# Designing a minibinder for a bacterial group 1 truncated hemoglobin

Target, the truncated hemoglobin: MAEQTLYERLGGTYGIGGAVDVLVDRLFANVSVNANEGVHAHHGDPANAPGYKFLVTAWTIEATGGPKCYPGQDMTKAHDQLAITSDQFDAVAFEIAATLNFLGVPGPEHREFMEIIESYRSQVVQA

Starting binder, 91 residues: MKKSKKEQREEQLEKILKKIAEVAFKLGFFSNPDDKNRFVEALKSEVDEELYEELIKIVDEFIEKLKSYPKKHRWLAFIELAVKLGELLRK

The site on the target comprises helical residues T13, Y14, G17, G18, D21, D25, A47, N48, P50–L55, T57 and I61, plus the loop P67–P71. The binder meets it mainly through helices 1 and 4.

All structures and binding effects described here are computed, and none are measured. Each design makes swaps in the template, meaning the best binder so far.

## 1. F25Y/W75S/E80M

Binder F25 rests on target G51 and L55, W75 spans target G17, D21, P50, K53, F54 and T57, and E80 hydrogen-bonds to target Y14. One would expect this variant to bind far more weakly than the template. No reliable pose emerges. Serine may be too small to cover the ring's footprint, though the other swaps could contribute.

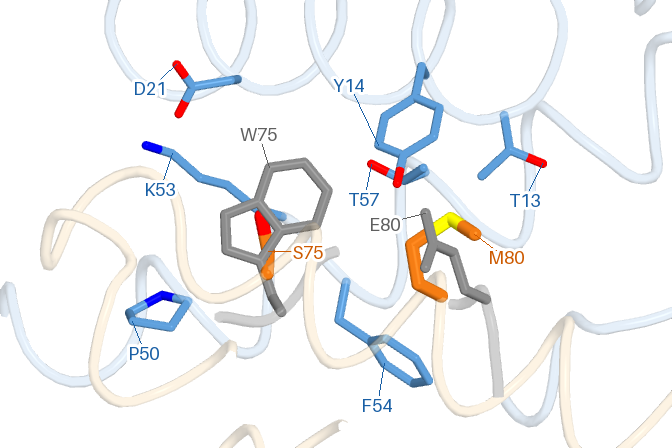
W75S and E80M near target Y14, D21 and F54, with old side chains gray, new ones orange and target residues blue. Here and below, any dashes link polar atoms that lie close in one sampled model; the description keeps to bonds found in a majority of the models.

## 2. I20V/K65R/I79K/E80S

Binder I20 touches target F54, I79 sits against target T13, F54, T57 and A58, and K65 and E80 hydrogen-bond to target Y14. The predicted affinity trails the template's by a wide margin. The binder's placement is uncertain, but a charged lysine at 79 plausibly clashes with its largely nonpolar surroundings.

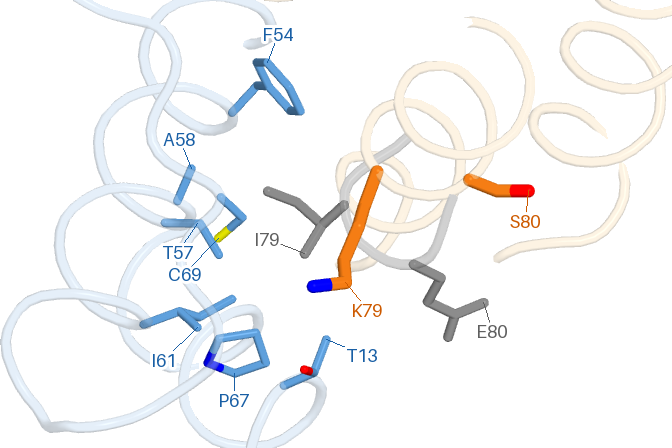
I79K and E80S near target T13, F54 and T57.

## 3. L17V/I20V/E80S/V83L

Binder L17 and V83 cover the target loop, at C69/P71 and P67 respectively, while I20 meets target F54 and E80 target Y14. What these swaps do in the model is reduce binding. With no dependable pose, one can only suggest that the shorter valines loosen helix 1's packing.

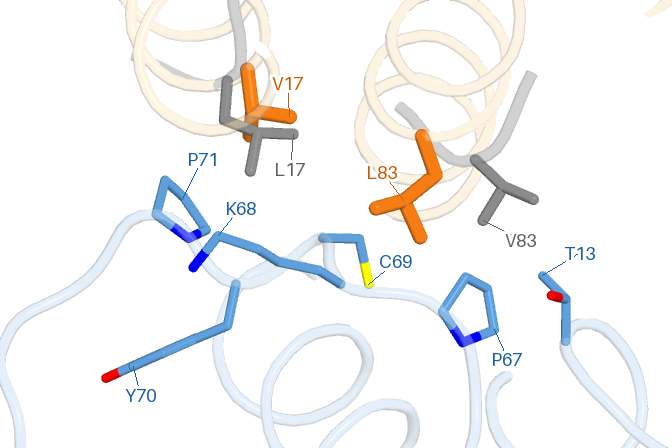
L17V and V83L, laid onto the template's pose, beside target P67–P71.

## 4. H73N/V83T

Binder H73 hydrogen-bonds to target D21, and V83 lies against target P67. The pair is predicted to lower affinity relative to the template. The complex is poorly defined. Threonine puts a hydroxyl where a methyl group was, which may suit proline less, and asparagine may miss the aspartate.

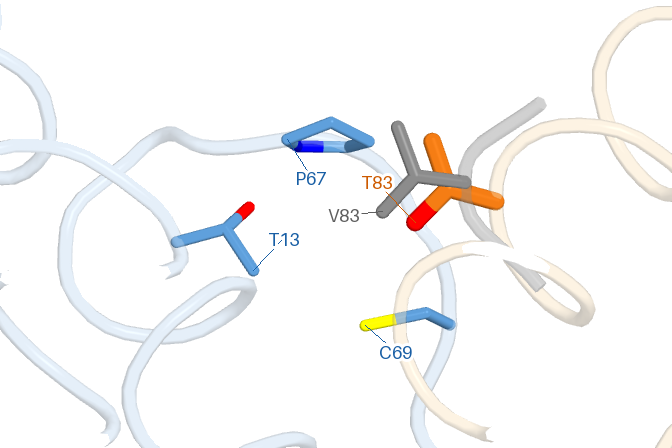
V83T near target T13, P67 and C69.

## 5. K65I/I79L/V83F

Binder K65 bonds to target Y14, I79 nestles by target F54 and T57, and V83 meets target P67. One would expect much weaker binding than the template's. No convincing arrangement is found. All the new residues are hydrophobic, so shape may be the problem, with leucine and phenylalanine crowding helix 4's contact face.

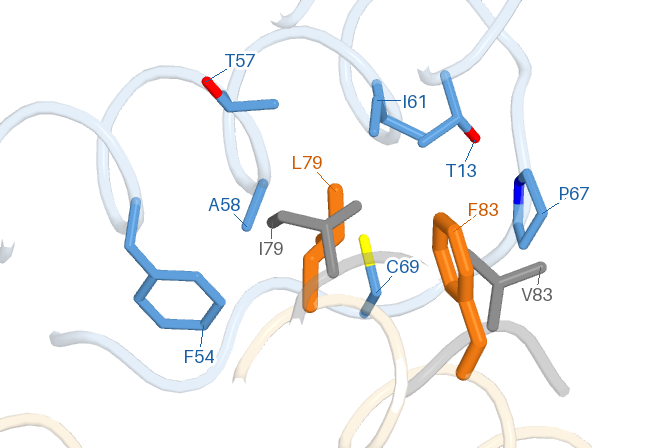
I79L and V83F near target F54, I61 and P67.

## 6. E14Q/F78S/E80P

Binder E14 has no lasting contact, F78 leans on target F54, and E80 bonds to target Y14. The computed affinity falls short of the template's. S78 still reaches target F54, but Q14 only grazes target Y70 and P80 target Y14, which also loses its bond from binder K65. Proline probably strains helix 4, and serine offers less nonpolar surface.

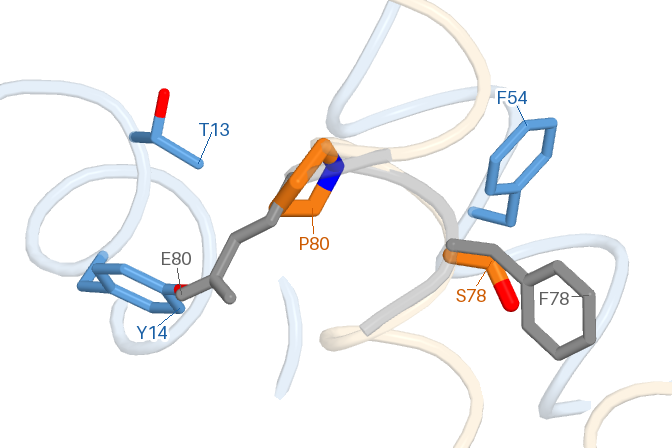
E80P and F78S near target T13, Y14 and F54.

## 7. H73W/W75D

Binder H73 bonds to target D21, and W75 lies across target D21, F54 and their neighbors. The modelled effect is a steep drop in binding. No pose is trustworthy, though an aspartate at 75 would likely repel target D21 and leave F54 less covered.

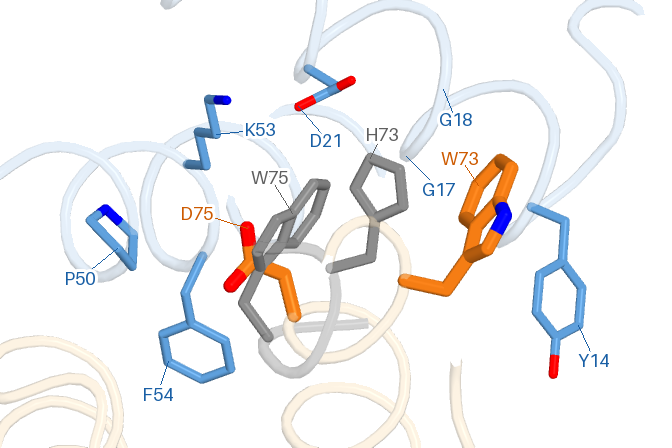
W75D and H73W near target G17, D21 and F54.

## 8. E10A/L17M/L76F/E80Y

Binder E10 brushes target K68, L17 covers target C69 and P71, L76 rests on target G17, and E80 bonds to target Y14. This set is predicted to roughly preserve affinity, and the template stays. M17 adds target Y70, F76 keeps target G17, and A10 and Y80 make no persistent contact. The hydrogen bonds to target Y14 disappear, perhaps offset by new contacts such as binder A82 on target F54.

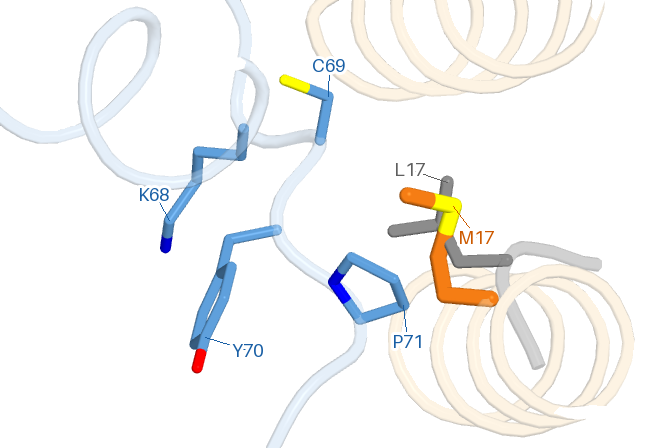
L17M beside target K68, C69, Y70 and P71.

## 9. L13Y/K65M/H73K/I79F

Binder L13 touches target K68, K65 and H73 bond to target Y14 and D21 respectively, and I79 abuts target F54. One would expect looser binding than the template's. The docking is uncertain. A ring at 79 may be too bulky, but the swaps cannot be separated.

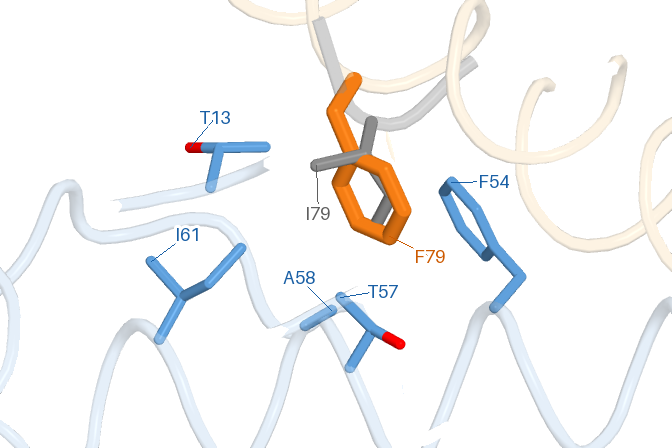
I79F near target T13, F54, T57 and A58.

## 10. L13E/L17R/V83Y

Binder L13, L17 and V83 line the target loop at K68, C69/P71 and P67 respectively. The predicted affinity lies far below the template's, and no clear pose forms. Charged or large polar side chains probably fit badly against this proline-containing loop.

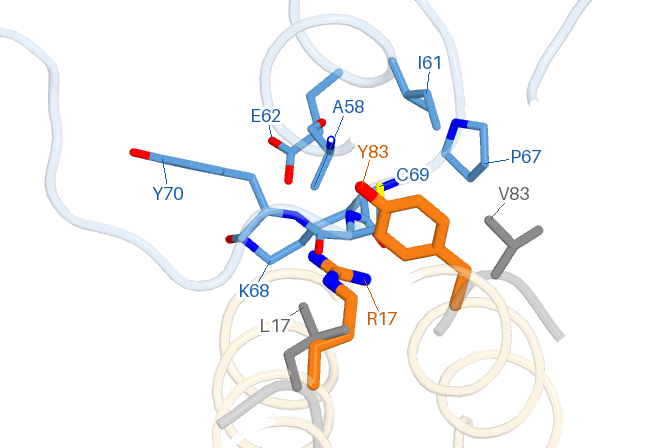
L17R and V83Y, laid onto the template's pose, near target I61 and P67–Y70.

## 11. F25T/I79F

Binder F25 covers target G51 and L55, and I79 contacts target T13, F54, T57 and A58. In the model, these swaps sharply reduce binding. The binder finds no settled position. Threonine may leave a gap at 25, while phenylalanine may again overfill 79.

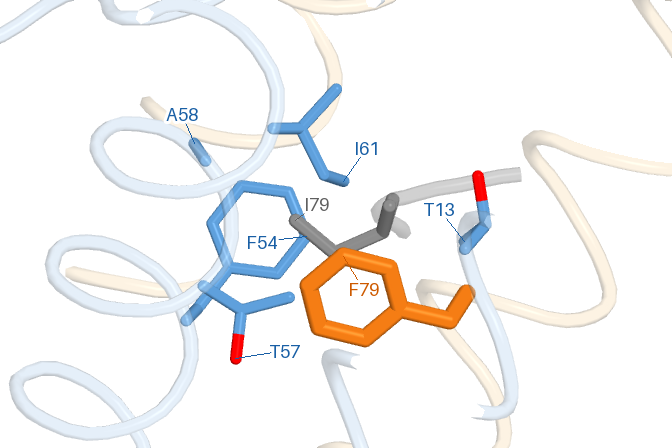
I79F against target F54, T57, A58 and I61.

## 12. A21S/L51E/W75H

Binder A21 touches target P71, L51 on helix 3 has no regular target contact, and W75 spreads over target G17, D21 and F54. The combination is predicted to reduce affinity. No firm pose is available to explain why. A charge at 51 could disturb the binder's own fold, but that is conjecture.

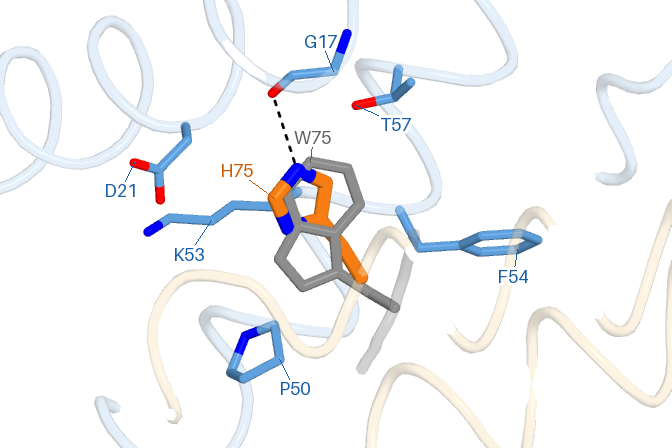
W75H near target G17, D21, K53 and F54.

## 13. I79A/E80K

Binder I79 presses on target T13, F54, T57 and A58, and E80 bonds to target Y14. One would expect this variant to bind more tightly, and it becomes the template. A79 retains only target F54, K80 lies along target T13 and Y14, and binder V83 and E87 gain target I61 and P67 respectively. A smaller residue at 79 may let helix 4 seat better, consistent with the losses in designs carrying lysine, leucine or phenylalanine there. K80 could share the credit.

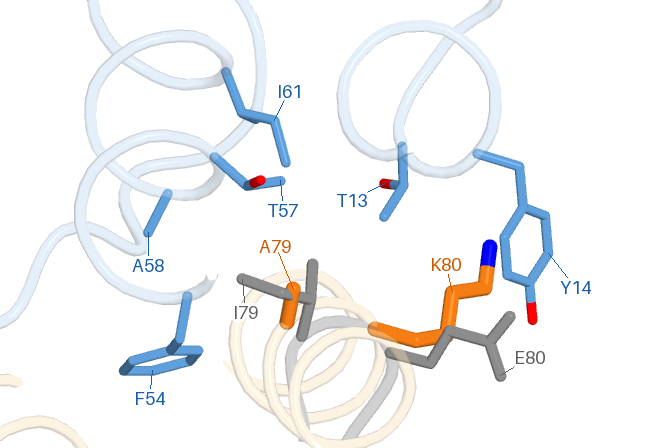
I79A and E80K near target T13, Y14, F54 and T57.

## 14. F25H/K72R/E87I

Binder F25 lies on target G51 and L55, K72 has no stable partner, and E87 touches target P67. The computed affinity trails the new template's. H25 only skims target G51, R72 remains unpartnered, and I87 keeps target P67. The lost hydrophobic cover over target L55 is the likeliest cause.

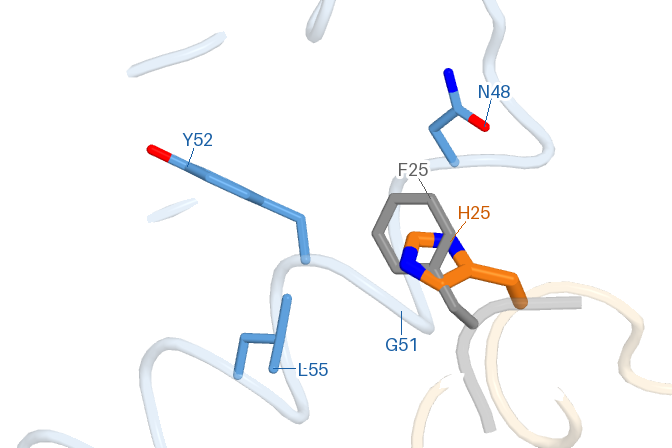
F25H near target N48, G51, Y52 and L55.

## 15. A21S/W75H/L76I

Binder A21 meets target P71, W75 covers target G17, D21, P50, K53 and F54, and L76 touches target Y14. What these swaps do in the model is boost binding greatly, and all pass into the template. H75 gives up target P50 but hydrogen-bonds to the backbone of target G17. I76 spans target Y14 and G17, S21 keeps target P71, and binder L27 reaches target A47.

The compact, polar ring seems to suit this spot, but only in context. Design 12 also carries A21S/W75H, alongside L51E and without L76I or I79A/E80K, and is predicted to lose affinity.

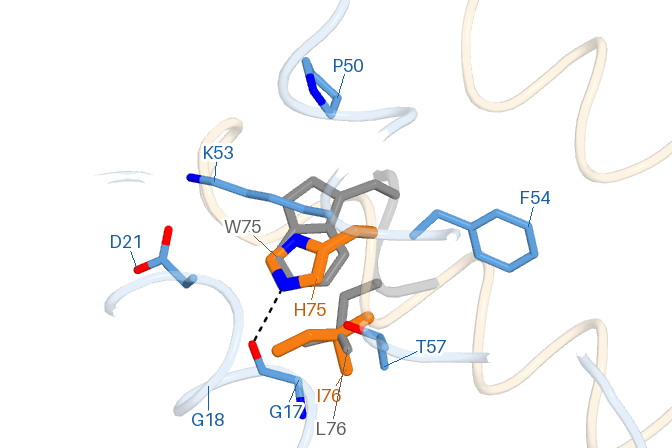
W75H and L76I near target G17, D21, K53 and F54.

## 16. E14Q/K72R/K80E/G86A

In the current template, binder E14 and K72 form salt bridges with target K68 and D21 respectively, K80 touches target T13, and G86 has no consistent contact. This set is predicted to enhance affinity and is kept. R72 pairs with target D21 and D25, and E80 stays on target T13. Q14 gives up its salt bridge and grazes target Y70, while A86 brushes target K68.

Arginine's broad charged group may help by bridging the aspartates, although it finds no partner in design 14. Alanine may also steady helix 4.

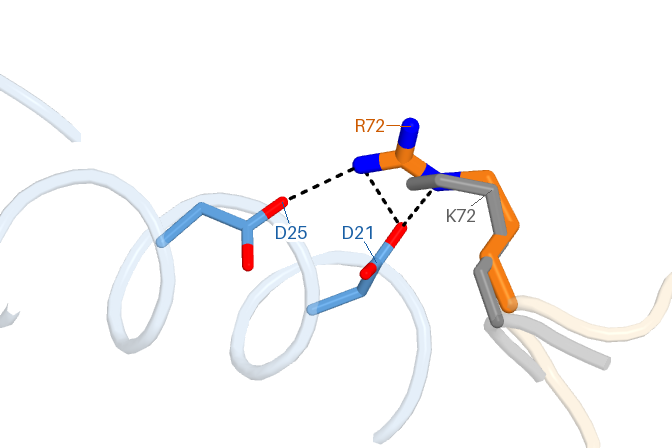
K72R beside target D21 and D25.

## What the predictions favor

Design 16 is the best overall, with a confidently modelled interface and far stronger predicted binding than the start. It carries E14Q/A21S/K72R/W75H/L76I/I79A/G86A, with position 80 back to glutamate.

Final sequence: MKKSKKEQREEQLQKILKKISEVAFKLGFFSNPDDKNRFVEALKSEVDEELYEELIKIVDEFIEKLKSYPKRHRHIAFAELAVKLAELLRK

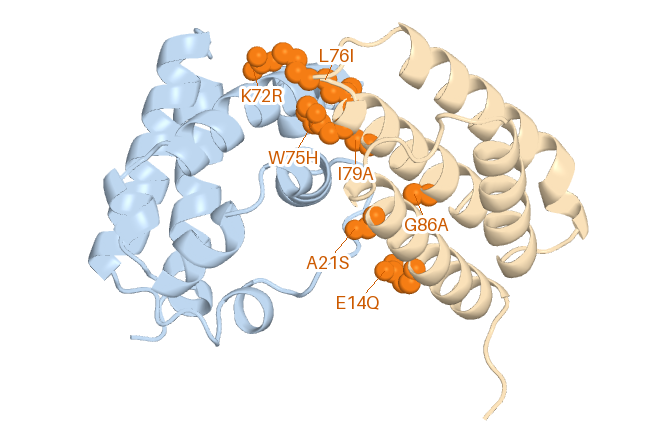
The final complex, with the target pale blue, the binder pale orange and side chains that differ from the start as orange spheres.

Since the swaps come in groups, each preference is an inference. The predictions favor surrounding target F54 with binder I20, S21, A24, H75, F78, A79 and A82, keeping position 79 small. They favor phenylalanine at 25 over target G51 and L55, leucine or methionine at 17 on the target loop, valine at 83 by target I61 and P67, and isoleucine at 76 over target Y14 and G17.

At the acidic edge formed by target D21 and D25, the preferred binder has arginine at 72 and histidines at 73 and 75, the latter also bonding to the target backbone. Position 80 accepts glutamate or lysine, and hydrogen bonds to target Y14 appear dispensable.

The predictions argue against bulk at binder positions 79 and 83, charge at 17 or 79, polar replacements at 25, serine or aspartate at 75, and proline within helix 4.